Antibody variants against an acyl-CoA thioesterase

The target is an acyl-CoA thioesterase from Alteromonadaceae.

Target sequence: MKRVALNYNIPFFDVDSYRVVWHGNYPKYLEMSRCALLNDIGCPYGVMEEHGFFFPIVDLQVKYVKPLVFEQKIIIESYLVEWKNRLKINYVIRDQQSGDICTKAKSTQFAVAMAERITQYEMPAFVVDAVNAWMKKDD

Starting antibody Fv, with heavy and light chains each numbered sequentially: VH: EVQLQQSGAELVRPGALVKLSCKASGFTSDDYTIHWVKQRPEQGLEWIGWITPASGVAIYDPRFRGKASITADTSSNTAYLQLSSLTSEDAAVYYCATVDYEESYTFAYWGQGTTLTVSA VL: DIQMTQSPSSLFASLGGKVTITCKASQDINNEVAWFQHKPGKGPRLLIHYASTLQPGIPSRFSGSGSGRDYSFSISNLEPEDIATYYCLQYYKGYTFGGGTKLEIK

Structure prediction before any mutation:
Amino acid sequence: MKRVALNYNIPFFDVDSYRVVWHGNYPKYLEMSRCALLNDIGCPYGVMEEHGFFFPIVDLQVKYVKPLVFEQKIIIESYLVEWKNRLKINYVIRDQQSGDICTKAKSTQFAVAMAERITQYEMPAFVVDAVNAWMKKDD
Amino acid sequence: EVQLQQSGAELVRPGALVKLSCKASGFTSDDYTIHWVKQRPEQGLEWIGWITPASGVAIYDPRFRGKASITADTSSNTAYLQLSSLTSEDAAVYYCATVDYEESYTFAYWGQGTTLTVSA
Amino acid sequence: DIQMTQSPSSLFASLGGKVTITCKASQDINNEVAWFQHKPGKGPRLLIHYASTLQPGIPSRFSGSGSGRDYSFSISNLEPEDIATYYCLQYYKGYTFGGGTKLEIK
């Protein structure tokens, strides 16, 4: 699957007194990578709003394999696994030096029409079209 | 099962450039990494760097910056090690390897190696 | 960088005997050490991970032990197929191989 990767250096305010990342910061890392992925596809949240939709997260799963620590350089990868009915994204956080997996995660989003607040059965066509174009761009 | 198949032996001239390949198969996900390792008989094993083929992100040991370039072709599941400005010090066997992220968290799978000879 | 000092650099041993190889890390590596067998013309073979855990299919005459900075690898009941070079690897932070130990059997 085609992936987006972000570099991030773990700052002091992300860690507890043992210099380990507090669990509550992980959704922030995932969101940063998700925003980069959607931007690369051509469907950042602003574009989704312009089309009259918002995409709430309805499921988020995080598996902690190795702790992240203060000053660790990490790579936050994200990739699409579904965009027909739901927007499903998988994430991998790696140690930059070794490439070793530290975290695996998954998120699921619905498309919701903003005016009526009606959940869509299928992803809007503009999302599907953008993903298809994006996948062909790097072949 | 996971298998890594490397390209055949290379004989090259000093100052030239060579590109070695490592074809991966048997992975259950795209999360794998390919690492490159240099082996000289008197020097042991030296880690060169790694790539995630799915993202194309590559990282190098500082000793190999400017010498090595690691790339990948996701469509063929093949990673490449390119070595430039070859000297006799680059003559070695080069291995690709991958980490088992489920059990050992270390280099559980290796290619067969590619012998690089640099002749004057 | 974590340094791995492997000793001895070479060994001679008799069939049926026992050998021990050591690796010392420059800092505590929390048992994240692996041991590999390397024969000419083949890729290295992972024997032991996490200091003492045997890989599937590896004979029990191979063993590993240690903690902190000090780790050992042993082969008992030596067989002709054990002629190889053996390496330790730390994988706690980055990757560092030991210098290797060439085992020959007389």
């Amino acid at each position: 699957m085609k992936r987006v990767a972000l570099n991030y250096n773990i700052p002091f305010f992300d860690v507890d007194s043992y210099r380990v990342v507090w669990h509550g910061n992980y959704p922030k890392y995932l969101e940063m990578s998700r925003c980069a992925l959607l931007n690369d596809i051509g469907c950042p949240y602003g574009v989704m709003e312009e089309h009259g939709f918002f995409f709430p997260i309805v499921d988020l799963q995080v598996k902690y394999v190795k702790p992240l620590v203060f000053e660790q350089k990490i790579i936050i990868e994200s990739y699409l696994v579904e965009w027909k009915n739901r927007l499903k994204i998988n994430y991998v956080i790696r140690d930059q030096q070794s490439g070793d997996i530290c975290t695996k995660a998954k998120s699921t989003q619905f498309a919701v029409a903003m005016a009526e607040r009606i959940t869509q059965y299928e992803m809007p066509a503009f999302v599907v079209d953008a993903v298809n174009a994006w996948m062909k761009k790097d072949d | 099962e996971v298998q890594l198949q490397q390209s055949g032996a290379e004989l090259v001239r000093p100052g030239a450039l060579v590109k070695l390949s490592c074809k991966a198969s048997g992975f259950t996900s795209d999360d794998y990494t390919i690492h490159w390792v240099k082996q000289r008989p008197e020097q042991g094993l030296e880690w060169i760097g790694w790539i995630t083929p799915a993202s194309g992100v590559a990282i190098y040991d500082p000793r190999f910056r400017g010498k090595a370039s690691i790339t990948a072709d996701t469509s063929s599941n093949t990673a490449y090690l390119q070595l430039s400005s070859l000297t006799s010090e680059d003559a070695a066997v080069y291995y690709c390897a991958t980490v088992d992220y489920e059990e050992s968290y270390t280099f559980a799978y290796w290619g067969q190696g590619t012998t690089l000879t640099v002749s004057a | 960088d974590i340094q791995m000092t492997q000793s001895p650099s070479s060994l001679f041993a008799s069939l049926g005997g026992k050998v021990t190889i050591t690796c010392k890390a420059s800092q505590d590596i929390n048992n994240e050490v692996a041991w590999f067998q390397h024969k000419p013309g083949k890729g290295p073979r992972l024997l032991i991970h996490y200091a003492s855990t045997l890989q599937p299919g590896i004979p029990s005459r191979f063993s590993g032990s240690g903690s902190g900075r000090d780790y050992s690898f042993s082969i008992s009941n030596l067989e002709p197929e054990d002629i190889a070079t053996y390496y330790c690897l730390q994988y706690y932070k980055g990757y560092t191989f030991g210098g290797g130990t060439k085992l020959e059997i007389k």

All structures and outcomes here come from computational prediction, not from laboratory measurement.

What does heavy D30T do, given that Asp30 hydrogen-bonds to the backbone of target Met1 and, through its own backbone, to target Arg3?

Result: The variant ranks about the same, and the start remains the running best. Threonine keeps the backbone bond and trades the Met1 bond for another to Arg3, apparently an even exchange.

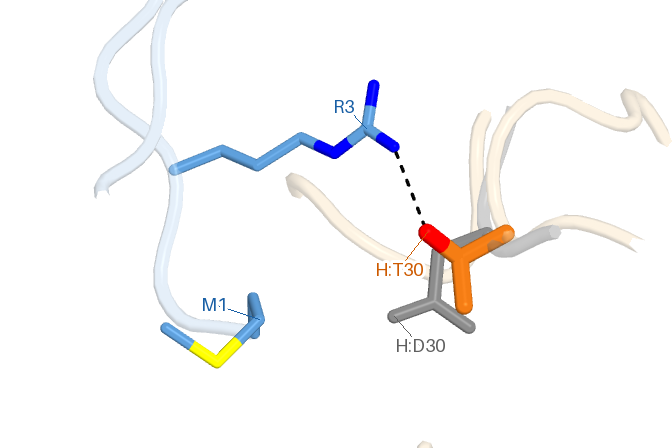
Heavy D30T, with the old side chain gray, the new one orange, and target Met1 and Arg3 blue. Each close-up shows one of several predicted models, with close polar atoms joined by dashes; the text goes by what most predictions agree on, which may be fewer bonds.

Heavy Asp31 forms salt bridges with target Arg3 and Lys104, heavy Thr52 rests against target Arg94, and heavy Val57 grazes target Ala5 and Ile75. How do heavy D31W, T52D and V57L fare together?

Result: They rank far worse, with no reliable placement on the target. Removing an acid from between two positive residues is a plausible cost, though its share is unknown.

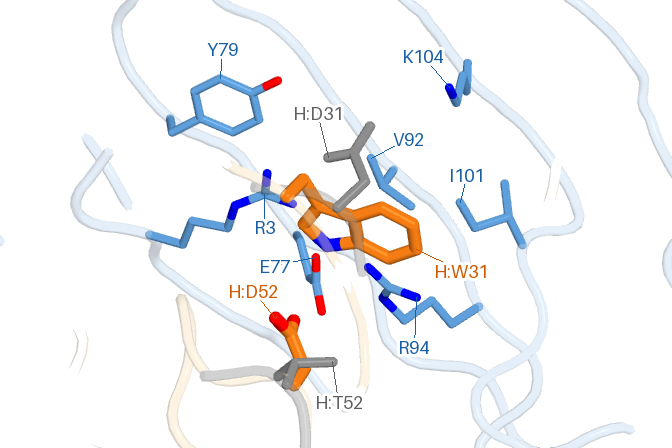
Heavy D31W and T52D, overlaid on the earlier pose near target Arg3, Glu77, Arg94 and Lys104.

What if heavy T52D alone replaces the threonine lying against target Arg94?

Result: This is computed to be strongly unfavorable, and the pose is uncertain. Aspartate might seem a natural partner for arginine, but nearby target Glu77 may repel it.

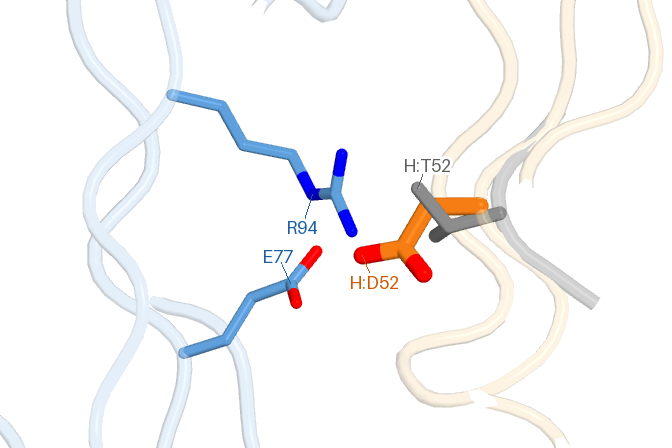
Heavy T52D, overlaid on the earlier pose beside target Glu77 and Arg94.

In heavy CDR-H1, Asp30 bonds to target Met1 and Arg3, while Tyr32 and His35 skim target Arg94 and Ser98, respectively. What follows from heavy D30I, Y32T and H35F?

Result: The trio ranks far worse and gives no dependable structure. The loop may change shape, but no single mutation can be blamed.

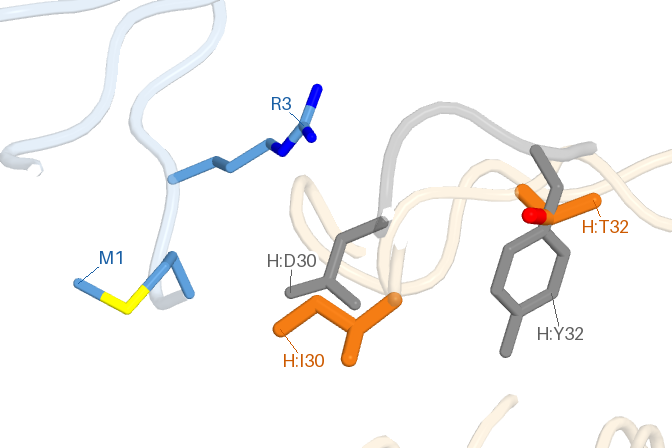
Heavy D30I and Y32T, set on the earlier pose with target Met1 and Arg3.

Heavy Tyr105, in CDR-H3, leans on target Val65 and Lys66. What is the effect of heavy Y105F?

Result: It ranks far worse, leaving the placement unresolved. Only the hydroxyl is removed, which suggests a role for that group that the contacts do not reveal.

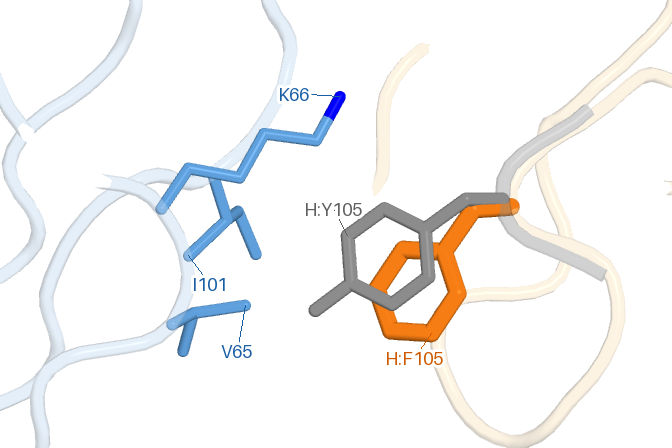
Heavy Y105F, set on the earlier pose with target Val65, Lys66 and Ile101.

How do heavy T33S, V99K and Y101E fare? Thr33 brushes target Arg94 and Gly99, Val99 brushes target Asp100, and Tyr101 covers target Asp100 and Ile101 while hydrogen-bonding to the backbone of target Gly99.

Result: The ranking hardly moves, and the mutations are not kept. Heavy Lys99 gains a salt bridge to target Asp100 but sits near the like-charged target Lys66, while heavy Glu101 retains only the Ile101 contact. Gains and losses may cancel.

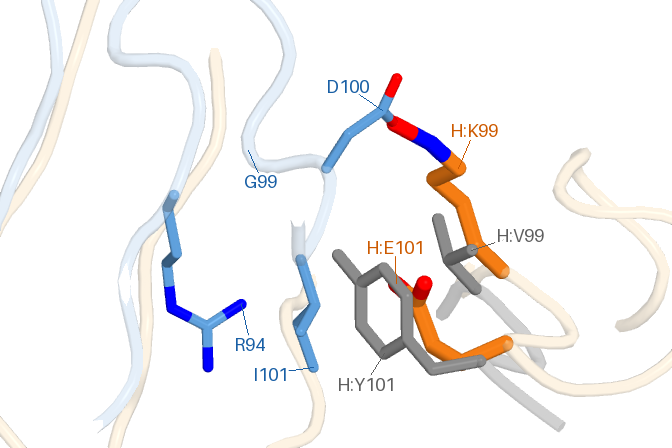
Heavy Y101E and V99K with target Arg94, Gly99, Asp100 and Ile101.

Heavy Asp30 and Asp31 together engage target Met1, Arg3, Arg94 and Lys104, and light Lys93 just reaches target Gln97. What comes of heavy D30S and D31H with light K93R?

Result: The set is computed to be highly unfavorable, with no trustworthy pose. Loss of the Asp31 salt bridges is again a suspect, and again is not isolated.

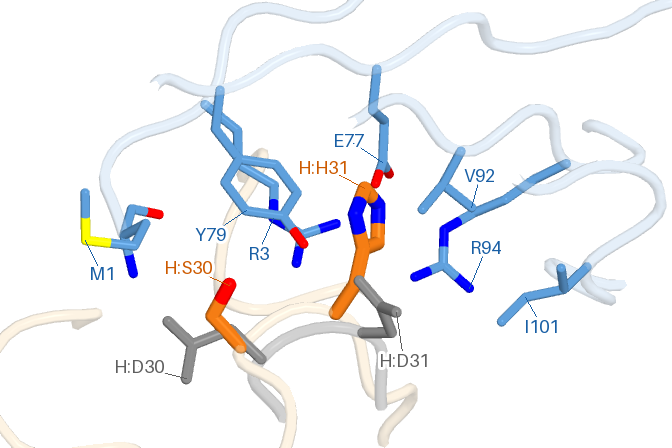
Heavy D31H and D30S, superimposed on the earlier pose near target Met1, Arg3 and Arg94.

What does heavy Y101E do by itself, replacing the tyrosine that meets target Gly99, Asp100 and Ile101?

Result: It ranks far worse, and its contacts are uncertain. Glutamate probably sacrifices ring packing and repels Asp100. Heavy Lys99 may have offset that charge in the earlier combination.

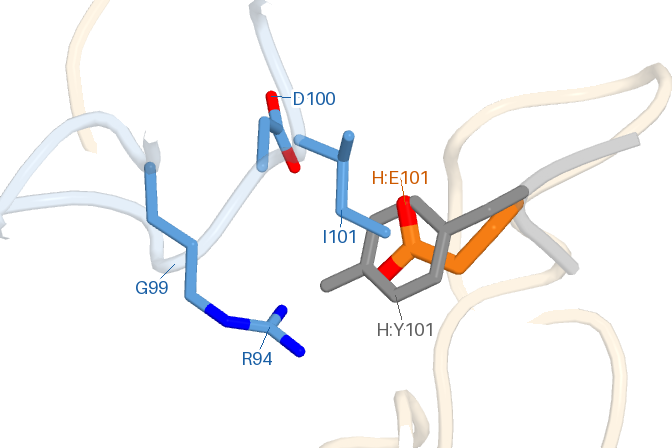
Heavy Y101E with target Arg94, Gly99, Asp100 and Ile101.

Light Lys93, in CDR-L3, makes only glancing contact with target Gln97. How does light K93L rank?

Result: Far worse, with no settled pose. Leucine removes a charge, but so faint a contact does not explain the size of the drop.

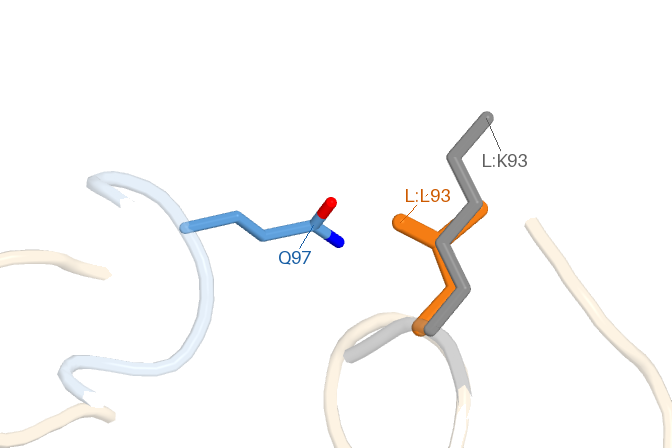
Light K93L, overlaid on the earlier pose beside target Gln97.

Heavy Val57, in CDR-H2, sits at the edge of target Ala5 and Ile75. What happens with heavy V57N?

Result: The mutation is computed to be very unfavorable, and the complex is poorly defined. A polar amide may be ill suited to these two hydrophobic neighbors.

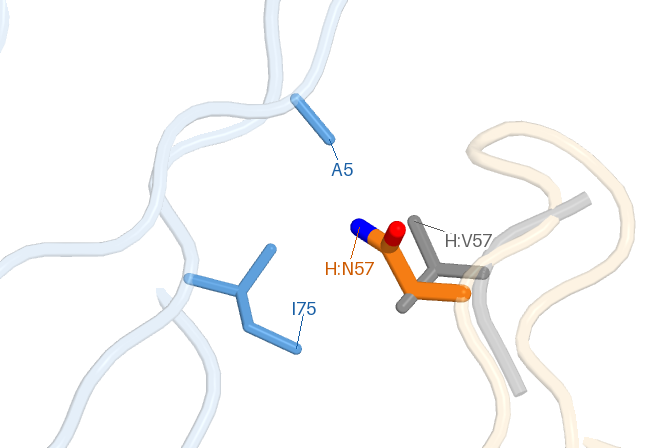
Heavy V57N, set on the earlier pose with target Ala5 and Ile75.

What about heavy Y105W with light Y91W and G94A? Heavy Tyr105 lies against target Val65 and Lys66, light Tyr91 grazes target Lys66 and Asp100, and light Gly94 skims target Gln97 and Ser98.

Result: The variant ranks far worse and cannot be placed reliably. All three residues grow, so crowding is a possible cause.

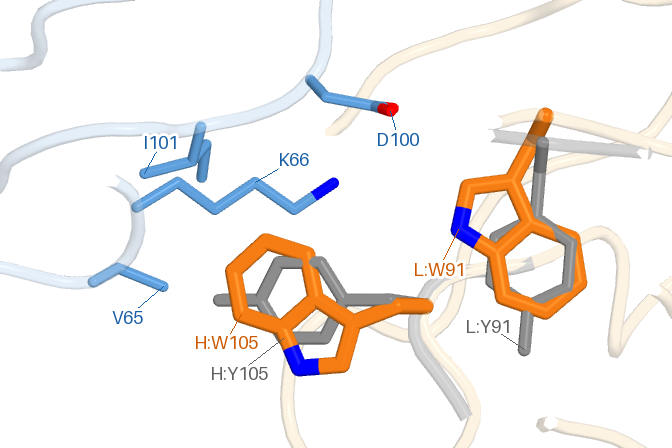
Heavy Y105W and light Y91W, superimposed on the earlier pose with target Val65, Lys66, Asp100 and Ile101.

How does heavy D30Y fare, putting a ring where aspartate bonds to target Met1 and Arg3?

Result: It ranks worse, with the pose in doubt. Since threonine is tolerated here, bulk is a likelier problem than the lost charge.

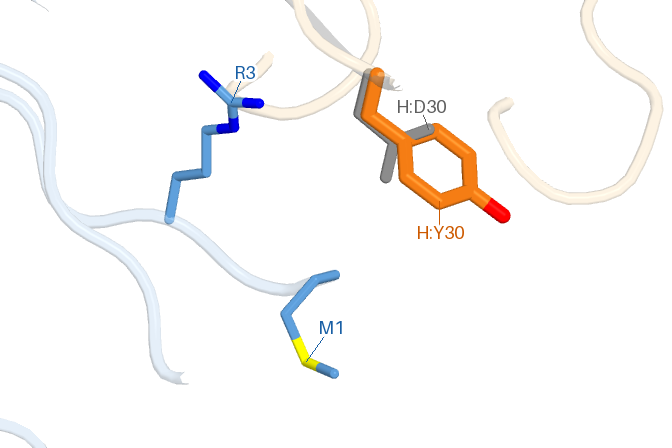
Heavy D30Y with target Met1 and Arg3.

Heavy Ala54, in CDR-H2, presses against target Arg3. What follows when heavy A54G removes its methyl group?

Result: The variant ranks better and becomes the running best. Gly54 forms a backbone-to-backbone hydrogen bond with Arg3, probably because the loop can approach more closely. Heavy Asp30 adds packing against target Met1, and heavy Asp31 reaches target Tyr79 and Val92, although heavy Thr52 loses its packing against target Arg94.

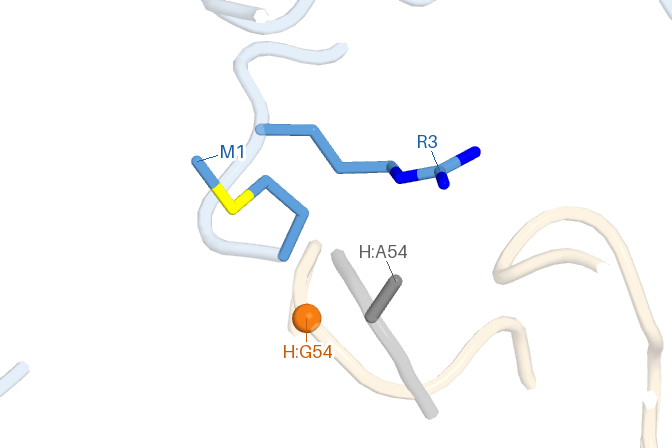
Heavy A54G with target Met1 and Arg3.

Light Glu32, in CDR-L1, starts out salt-bridged to target Lys66 but scarcely meets it in the running best. What does light E32N do?

Result: It is computed to be favorable and joins heavy A54G in the running best. Asn32 has no persistent target contact, and heavy Asp30 loses its bond to target Met1, so the contacts leave the gain unexplained.

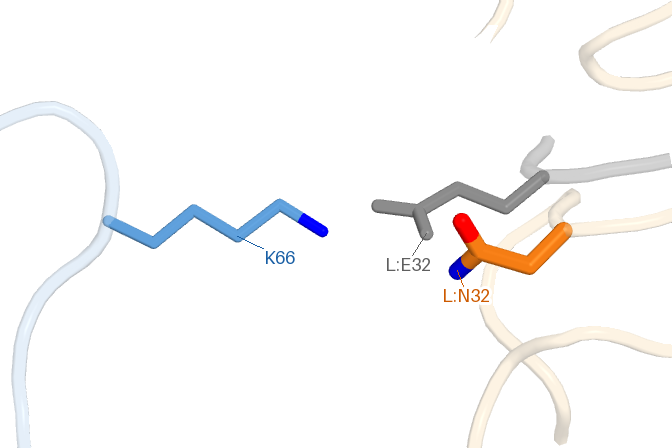
Light E32N with target Lys66.

Heavy Val99, light Ala51 and light Gln55 make no lasting target contact at this stage. How does heavy V99R fare with light A51T and Q55E?

Result: The combination ranks worse and is dropped. Heavy Arg99 forms a salt bridge with target Asp100, but heavy Asp31 loses target Tyr79 and Val92. Both new light residues stay clear of the target, so any effect of theirs is presumably indirect.

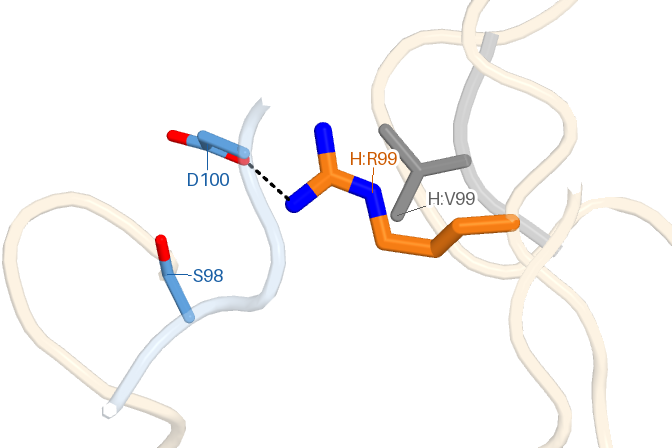
Heavy V99R with target Ser98 and Asp100.

Heavy Thr52 now touches target Arg3 and hydrogen-bonds to target Glu77 and Arg94, heavy Gly54 bonds to the Arg3 backbone, and light Gly94 brushes target Gln97. What comes of heavy T52I and G54Y with light G94S?

Result: They rank far worse, without a credible pose. Since glycine outranks alanine at heavy position 54, tyrosine may block the close approach there, though the other mutations could contribute.

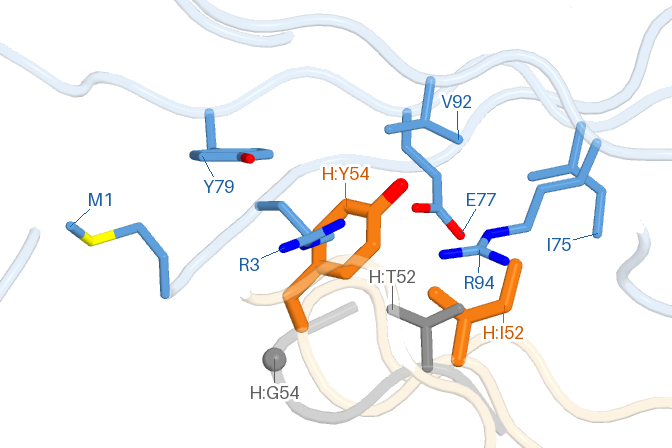
Heavy G54Y and T52I, overlaid on the earlier pose near target Arg3, Ile75, Glu77 and Arg94.

How do heavy T52L and V99R fare with light T53E? Heavy Thr52 contacts target Arg3, Glu77 and Arg94, whereas heavy Val99 and light Thr53 have no regular target partner.

Result: This variant ranks better and becomes the running best. Heavy Leu52 nestles against target Ile75, Glu77 and Arg94, while heavy Ser55 takes over hydrogen bonding to Glu77. Heavy Arg99 pairs with target Asp100 and bonds to the backbone of target Ser98, and light Glu53 stays off the target. Heavy Asp30 regains its bond to target Met1, while heavy Asp31 again loses target Tyr79 and Val92. Added packing and charge pairing plausibly help, but the credit cannot be divided.

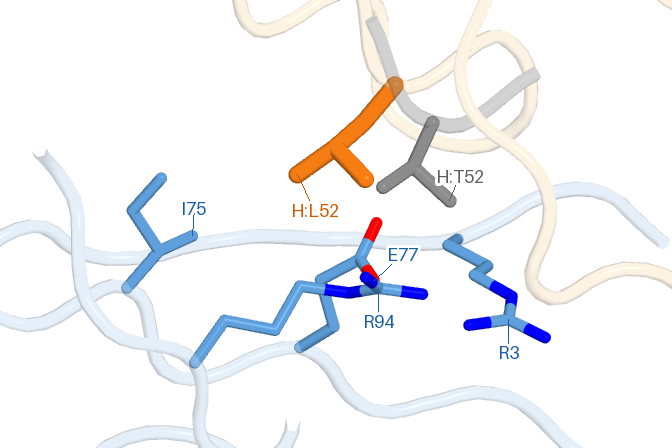
Heavy T52L with target Arg3, Ile75, Glu77 and Arg94.

The overall best carries heavy T52L, A54G and V99R with light E32N and T53E. It ranks far better than the start, and its interface is predicted with confidence.

Final sequence: VH: EVQLQQSGAELVRPGALVKLSCKASGFTSDDYTIHWVKQRPEQGLEWIGWILPGSGVAIYDPRFRGKASITADTSSNTAYLQLSSLTSEDAAVYYCATRDYEESYTFAYWGQGTTLTVSA VL: DIQMTQSPSSLFASLGGKVTITCKASQDINNNVAWFQHKPGKGPRLLIHYASELQPGIPSRFSGSGSGRDYSFSISNLEPEDIATYYCLQYYKGYTFGGGTKLEIK

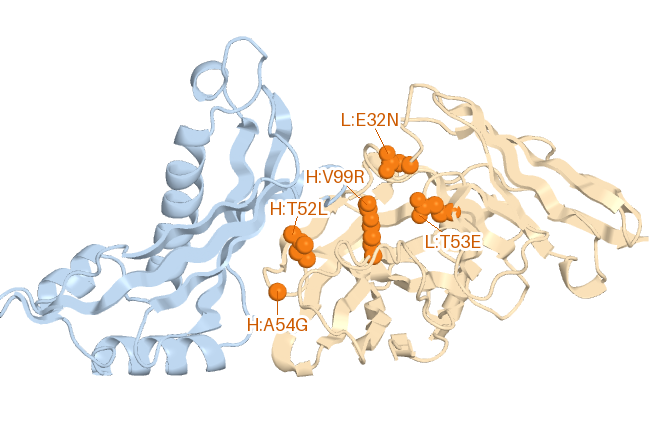
The final complex, with the target pale blue, the binder pale orange and side chains that differ from the start as orange spheres.

The predictions favor a binder that matches the target's separate charged patches. An aspartate at heavy 31 meets target Arg3, Arg94 and Lys104, and heavy Glu102 also pairs with Lys104. At the target loop from Gln96 to Ile101, heavy Trp50, Ile59 and Tyr101 and light Tyr95 supply packing, while heavy Arg99 answers target Asp100. In CDR-H2, glycine at heavy 54 allows a backbone bond to target Arg3, and leucine at heavy 52 reaches target Ile75. The glycine is favored on its own, as is asparagine at light 32, whereas Leu52 and Arg99 are supported only in combination.

The predictions also favor keeping a small polar residue at heavy 30, tyrosine at heavy 105 and lysine at light 93. They argue against an acid at heavy 52, an uncompensated acid at heavy 101 and a polar amide at heavy 57. With less certainty, because these mutations come only in groups, they disfavor replacing heavy Asp31, adding a ring at heavy 54 or enlarging light Gly94.